Biochemist: The target is a DUF4304 domain-containing protein from Actinomycetota. Where does the 66-residue minibinder sit on it?

Target sequence: MSTRNLIQTTFDEFGKSLGGSKKSGSWYVTGPNAIAVLNLQKSQSGPRYYLNVGLWFLGVAPAMNPKRSHCHVQSRLETLVPAAHRKHLEELLDLDHAVGDEERRTELLAVLTSQLEPLLEAGMSDSGLATEAGQHFLTKSLIDGDGQRFLAAQAAGS

Starting binder: MSEAVRDGKDDLFILLKAIKAMGSPEEAIQWSEIWGRFAERFVETMASLGEEERTEVYREAYKRLQ

The predicted pose of the binder on its target:
């Protein structure tokens, strides 16, 4: 078993701070109406990572630990953050970028807490999806057919 | 199944699901950035695989779409 690097330990710290559970390399955070699925995917071209963000809508079907690829909503953190923050985020997720350990940890947690966490909270509730944060999340994501039907039904029922 | 093969299969499946769910050209435009980022990652993964592994990725993703 290899030792986790700082990006991995920081990501696990974030997942735990959300009250999530980890299974098979993914963190699961259960909200009132959806499960958020967070997954750190290593690049095949270097020691850098992509953070996959997904939502499984419980109103479509029950689940506990849906597979990442089956989520109704699919995004990546770099697309969710403002464009001005993307280069800094990519550097924090790249071990070849030289920065002190505490600086990397602190800055990465700050991005996750300020940019991702509010979107996850909005996405995991039906009322949150209607807010500006929820809509930002949805407009920056791929949404499968079941997800689109669910969201259309929500809008019609309001 | 290697981690790279699994990632390739998952990303291809995600890309194909999005295309299948697309109801209008306006959705295609809206999705272009995020779809492109998944596609770029998929290409990166596929470039790291041998011929048999690439075939497995395509076969498994299409099978799951059925």
């Amino acid at each position: 078993m290899s030792t986790r690097n700082l990006i991995q330990t920081t990501f696990d710290e974030f997942g735990k701070s959300l009250g999530g559970s980890k299974k098979s390399g993914s963190w699961y955070v259960t909200g009132p109406n959806a499960i958020a699925v967070l997954n750190l995917q290593k690049s095949q071209s270097g020691p850098r990572y992509y953070l996959n963000v997904g939502l499984w809508f419980l109103g479509v079907a029950p689940a506990m630990n849906p597979k990442r690829s089956h989520c109704h909503v699919q995004s990546r953190l770099e697309t969710l953050v403002p464009a001005a923050h993307r280069k800094h985020l990519e550097e924090l997720l790249d071990l070849d970028h030289a920065v002190g350990d505490e600086e990397r940890r602190t800055e990465l947690l700050a991005v996750l807490t300020s940019q991702l966490e509010p979107l996850l909270e909005a996405g995991m509730s039906d009322s949150g999806l209607a807010t500006e944060a929820g809509q930002h999340f949805l407009t920056k994501s791929l949404i499968d057919g079941d997800g689109q039907r669910f969201l259309a039904a929500q809008a019609a029922g309001s | 199944m290697s981690e790279a093969v699994r990632d390739g299969k998952d990303d291809l499946f995600i890309l194909l699901k999005a295309i299948k769910a697309m109801g209008s050209p306006e959705e295609a435009i809206q999705w272009s950035e995020i779809w492109g980022r998944f596609a770029e990652r998929f290409v990166e993964t596929m470039a790291s695989l041998g011929e048999e592994e690439r075939t497995e990725v395509y076969r498994e993703a299409y099978k799951r779409l059925q």

Structural biologist: All structures here are computed, and the outcomes are predictions from them, not measurements. The binder lays its first two helices across target strands carrying Y50, Q74 and R76, and a loop carrying L142 and D144. The target's K67, R68 and R86 add positive charge. Each trial is compared with the best design so far, the reference.

Biochemist: Would the binder variant F13A/E33D/E44R outcompete the starting design?

Structural biologist: No, it is predicted to lose badly. In the reference, F13 rests against target S69 and H70, E33 pairs with target R86, and E44 hydrogen-bonds to target S43, S45 and Y50. The variant cannot be placed reliably, and no single change can be blamed.

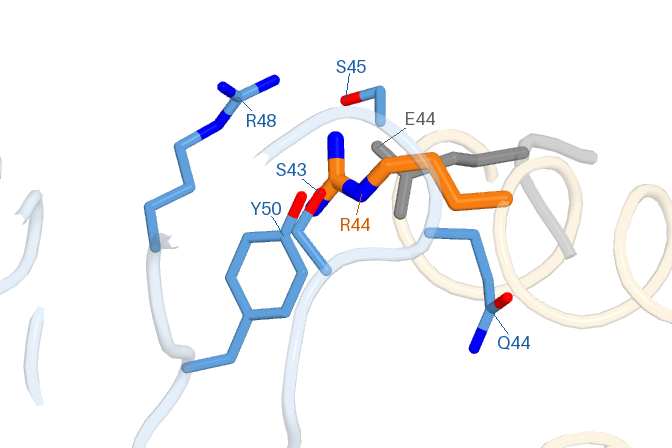
E44R overlaid on the reference pose near target S43, S45 and Y50, with the old side chain gray, the new one orange and target residues blue. The close-ups each come from a single predicted structure, whose polar contacts are dashed; only those that persist from model to model count as bonds in the text.

Biochemist: Would F13Y/I14Q/W35R be preferred over the reference?

Structural biologist: No, the reference is predicted to bind far better. Besides F13, this alters I14, which meets target S69 and Q74, and W35, which meets target L142. Making two hydrophobic contacts polar may be costly, but the new arrangement is too uncertain to tell.

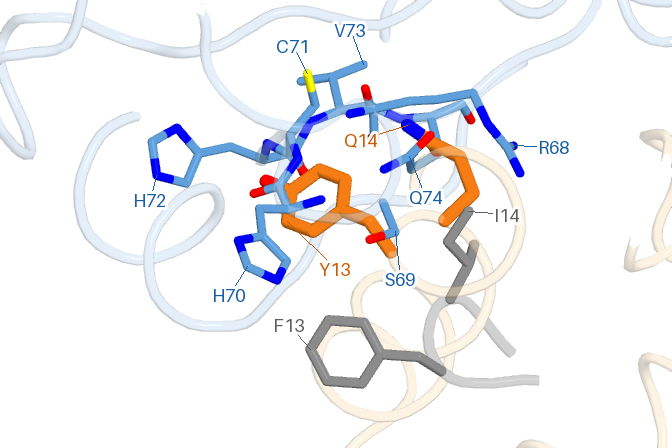
I14Q and F13Y overlaid on the reference pose near target S69, H70 and Q74.

Biochemist: What's A21M likely to do to binding?

Structural biologist: The prediction is a sharp drop. A21, in helix 1, sits against target D144, its backbone hydrogen-bonded to target Q148. No dependable pose emerges with methionine, which perhaps lacks room there.

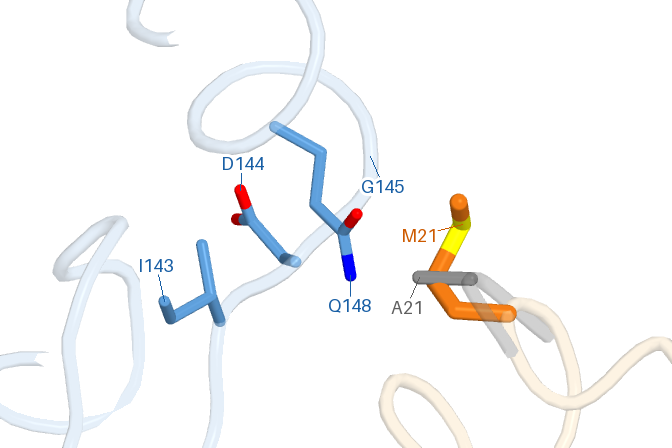
A21M beside target D144 and Q148.

Biochemist: What's the binding verdict on R37S?

Structural biologist: Favorable: much stronger predicted binding, so this becomes the reference. The helix 2 arginine forms a salt bridge with target E78 but lies near positive target R86. Serine instead hydrogen-bonds to target R76 through backbone and side chain. Removing a bulky positive group from these basic surroundings probably outweighs the lost bridge.

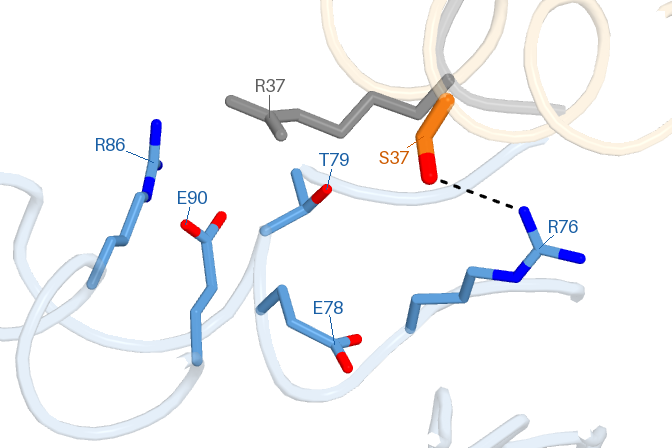
R37S among target R76, E78 and R86.

Biochemist: Would adding R41T outcompete that reference?

Structural biologist: Yes, it is expected to, and it carries forward. Both side chains lie against target Y50 and R76, but threonine adds a hydrogen bond to the latter. A neutral hydroxyl plausibly suits that arginine better than another positive charge.

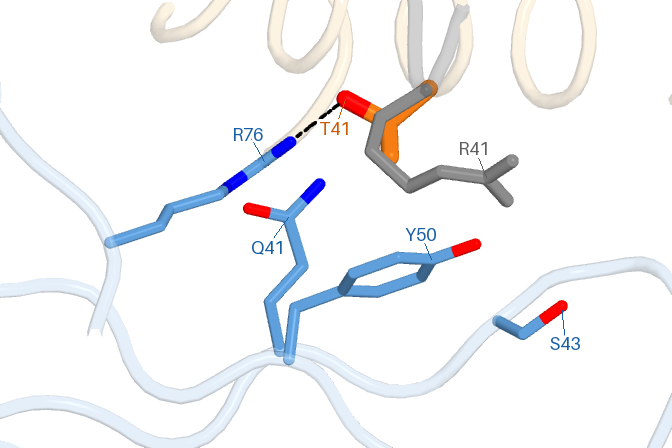
R41T beside target Y50 and R76.

Biochemist: Would F13V/W35F/R64E be preferred for engaging the target?

Structural biologist: Yes, modelled binding improves, and all three changes are kept. V13 retains target S69 but leaves H70, while F35 still meets target L142. E64, in helix 3, keeps the hydrogen bond to target S69, adds one to H70 and forms a salt bridge with K67. Charge matching may help, though this trial does not isolate it.

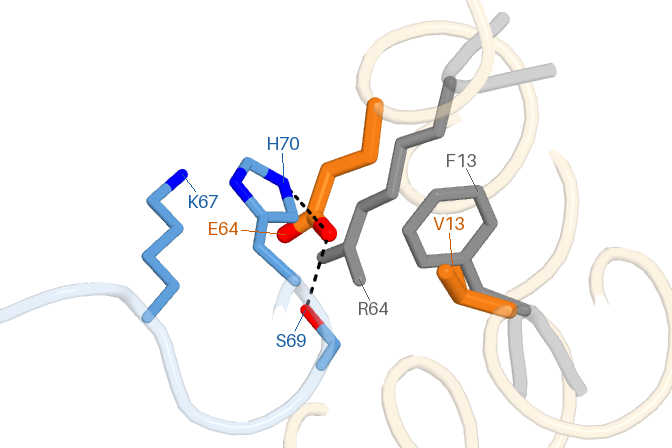
R64E and F13V near target K67, S69 and H70.

Biochemist: What's E44Y likely to do?

Structural biologist: Likely nothing to predicted binding, so the reference stays. E44 hydrogen-bonds along the target's S43 to S45 loop and pairs with target R48, whereas tyrosine only grazes target Q44. Those polar bonds may barely repay the cost of shedding water.

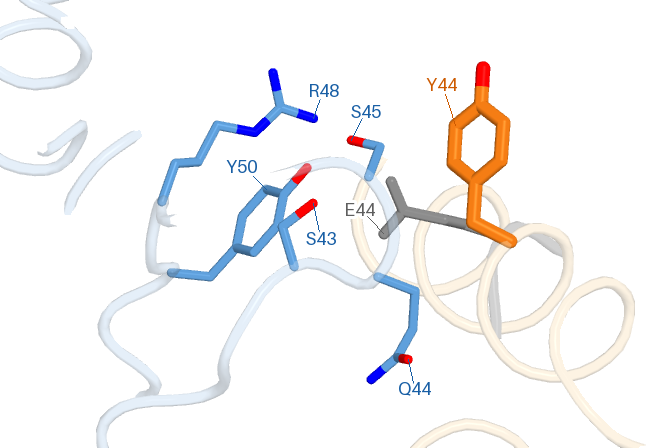
E44Y near target S43, Q44, S45 and R48.

Biochemist: What's the verdict on F38I?

Structural biologist: Indifferent: no real change is predicted. F38, in helix 2, covers target Q74, S75, R76 and L142, while isoleucine just brushes the last two. The contacts don't explain this tolerance.

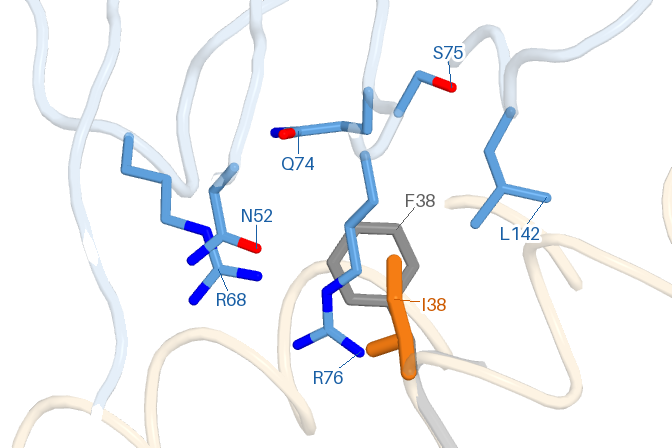
F38I facing target Q74, S75, R76 and L142.

Biochemist: Would D11N/A21S/I34K outcompete the reference?

Structural biologist: No, it is expected to lose heavily. N11 hydrogen-bonds to target R68 but gives up salt bridges to R68 and R76 and a bond to target Q41. S21 adds a bond to target I143's backbone. K34 bonds to the backbone of target T139 and S141 but abandons S75, R76 and T79. Lost charge pairing and lost packing could both contribute.

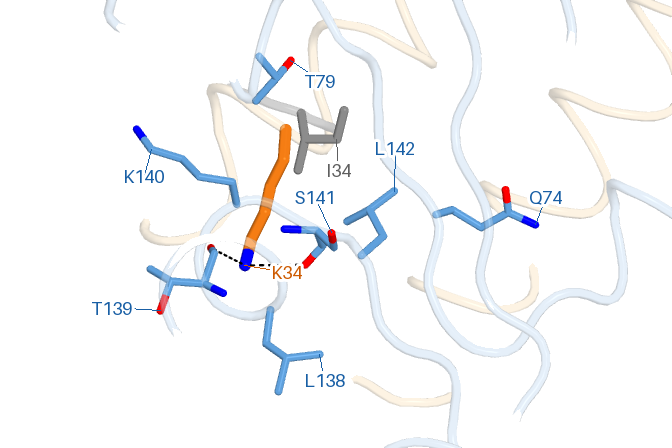
I34K near target T79, T139, S141 and L142.

Biochemist: Would S37G be preferred?

Structural biologist: No; neither is predicted to bind better. Glycine keeps the backbone hydrogen bond to target R76 and loses the side-chain one. That suggests the benefit of R37S comes mostly from removing arginine.

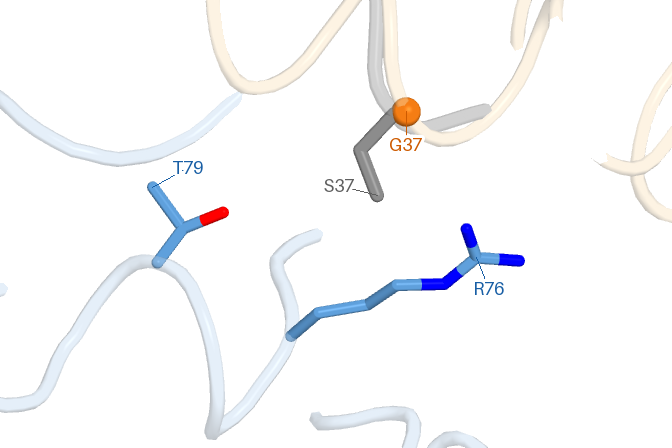
S37G beside target R76 and T79.

Biochemist: What's T41S likely to do to binding?

Structural biologist: Nothing much is expected. Serine keeps the contact with target Y50 and the hydrogen bond to R76, though it no longer packs against that arginine. Threonine's methyl group seems dispensable.

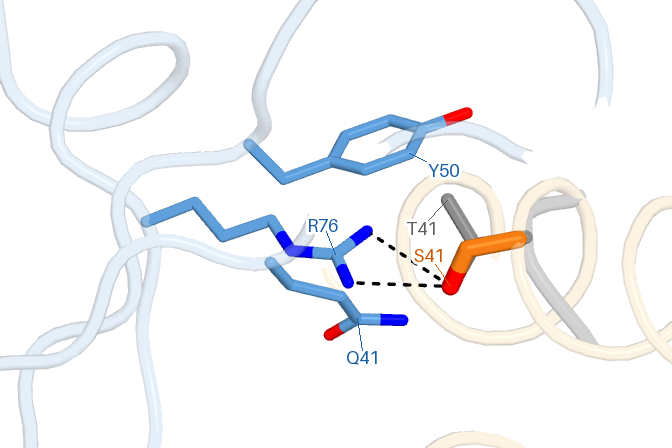
T41S beside target Y50 and R76.

Biochemist: And the verdict on E44F?

Structural biologist: Indifferent: computed binding holds steady. Glutamate's polar network gives way to glancing contact with target Q44 and S45. As with tyrosine, that network appears optional.

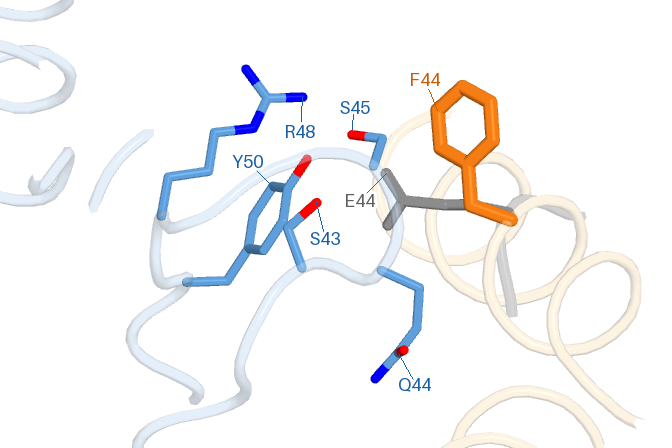
E44F near target Q44, S45 and R48.

Biochemist: Would D10P/I14L/S37T outcompete the reference?

Structural biologist: No, it is predicted to fall far behind. P10 loses the salt bridge to target R68, L14 still meets target Q74, and T37 trades its side-chain bond to target R76 for packing. Binder E64 also loses its bridge to target K67. Proline may distort helix 1, but its effect cannot be separated from the others.

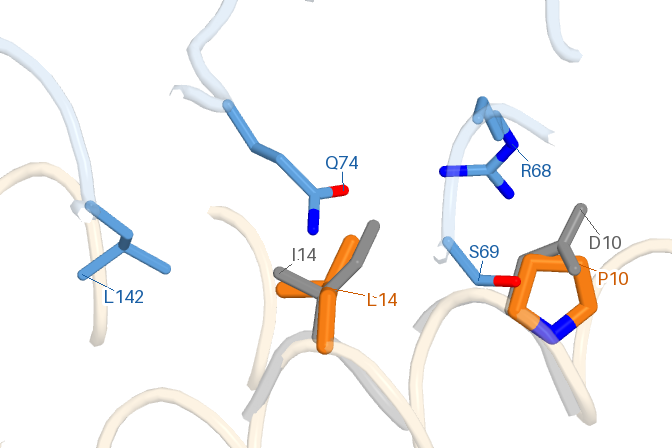
I14L and D10P near target R68, S69 and Q74.

Biochemist: Would the target prefer I34T?

Structural biologist: No; their modelled binding is about equal. I34 nestles among target S75, R76, T79 and K140 to L142. Threonine packs only against S75 and L142 there, but hydrogen-bonds to T79 and the K140 backbone, which may compensate.

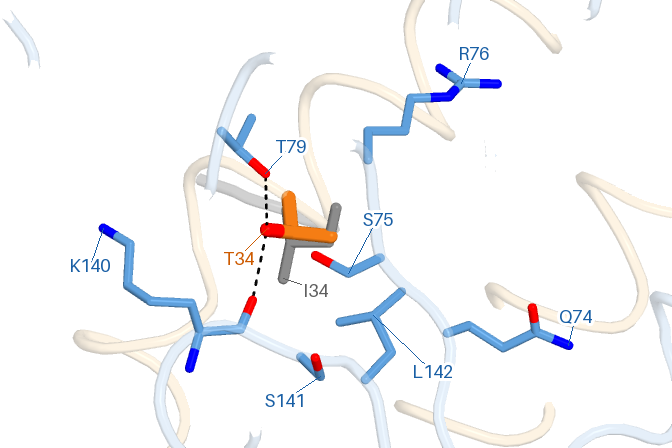
I34T among target S75, T79, K140 and L142.

Biochemist: What's A4K likely to do?

Structural biologist: Likely nothing, by prediction. Alanine, early in helix 1, scarcely reaches target Q44. Lysine makes fuller contact, apparently too peripheral to matter.

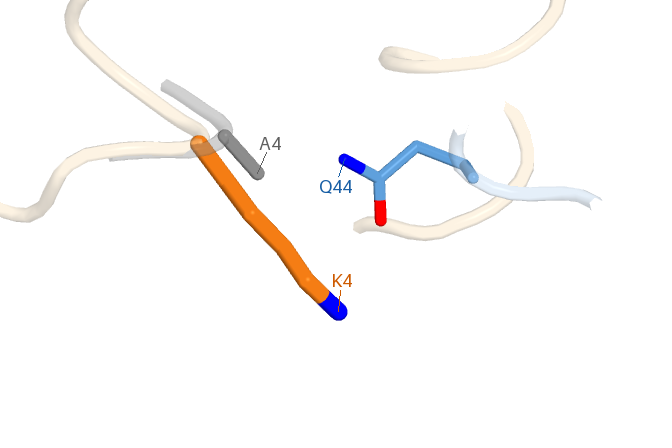
A4K beside target Q44.

Biochemist: What's the binding verdict on F35N?

Structural biologist: Unfavorable: weaker predicted binding. Phenylalanine presses against target L142, which asparagine hardly reaches. A short polar amide is probably a poor partner for that leucine.

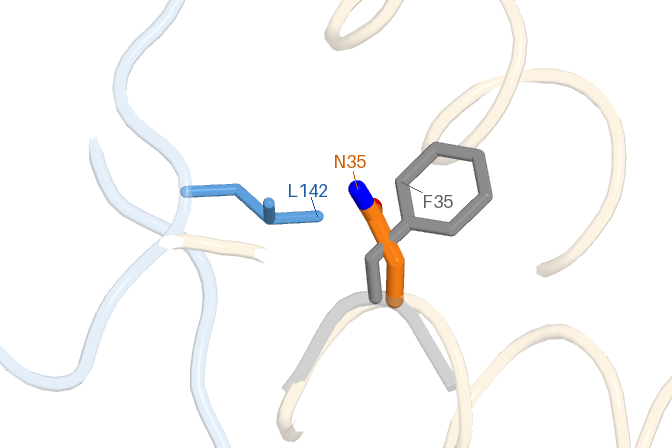
F35N beside target L142.

Biochemist: Would D7Y outcompete the reference?

Structural biologist: Plausibly not; the predictions are evenly matched. Tyrosine keeps aspartate's contact with target Q41 and adds packing and a hydrogen bond to target K42, the bond going to its backbone. The extra contacts bring no evident gain.

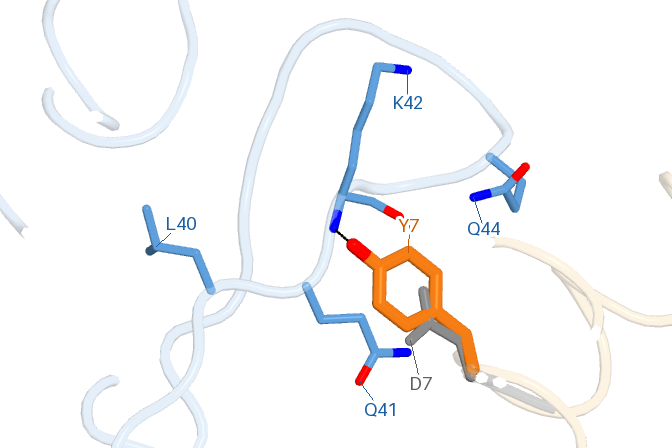
D7Y near target Q41 and K42.

Biochemist: Which design is best overall?

Structural biologist: The one carrying F13V/W35F/R37S/R41T/R64E. It is predicted to bind far better than the start, with a confidently modelled interface.

Its sequence: MSEAVRDGKDDLVILLKAIKAMGSPEEAIQWSEIFGSFAETFVETMASLGEEERTEVYREAYKELQ

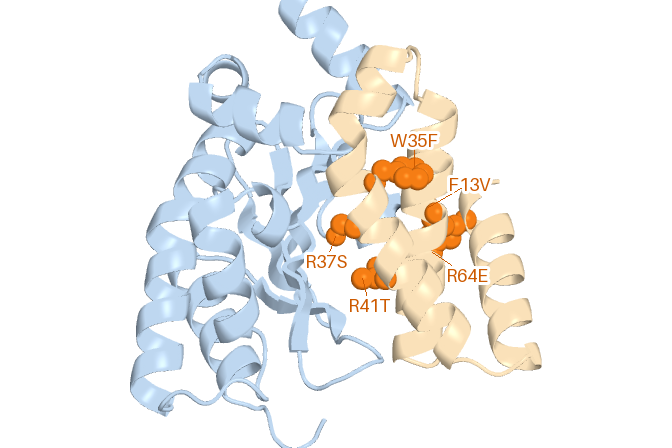
The final complex, target pale blue and binder pale orange, with side chains that differ from the start as orange spheres.

Biochemist: So what does this target want from a binder?

Structural biologist: The predictions favor small neutral residues over arginine facing target R76: serine or glycine at binder position 37, and threonine or serine at 41. They also favor a hydrophobic ring over asparagine at 35, against target L142. Single changes support each of these preferences.

Less directly, they favor acidic binder residues opposite positive target ones: D10 and D11 at R68, E33 at R86, and E64 at K67. Binder K17 pairs with target D144 and W31 covers target L142, though neither is varied. Binder I34 and F38 supply broad packing, yet tolerate threonine and isoleucine respectively, while the single changes at 4, 7 and 44 make little difference.

The predictions argue against bulk at binder position 21. Proline at 10, loss of charge at 11 and lysine at 34 also deserve caution, although each appears only alongside other changes.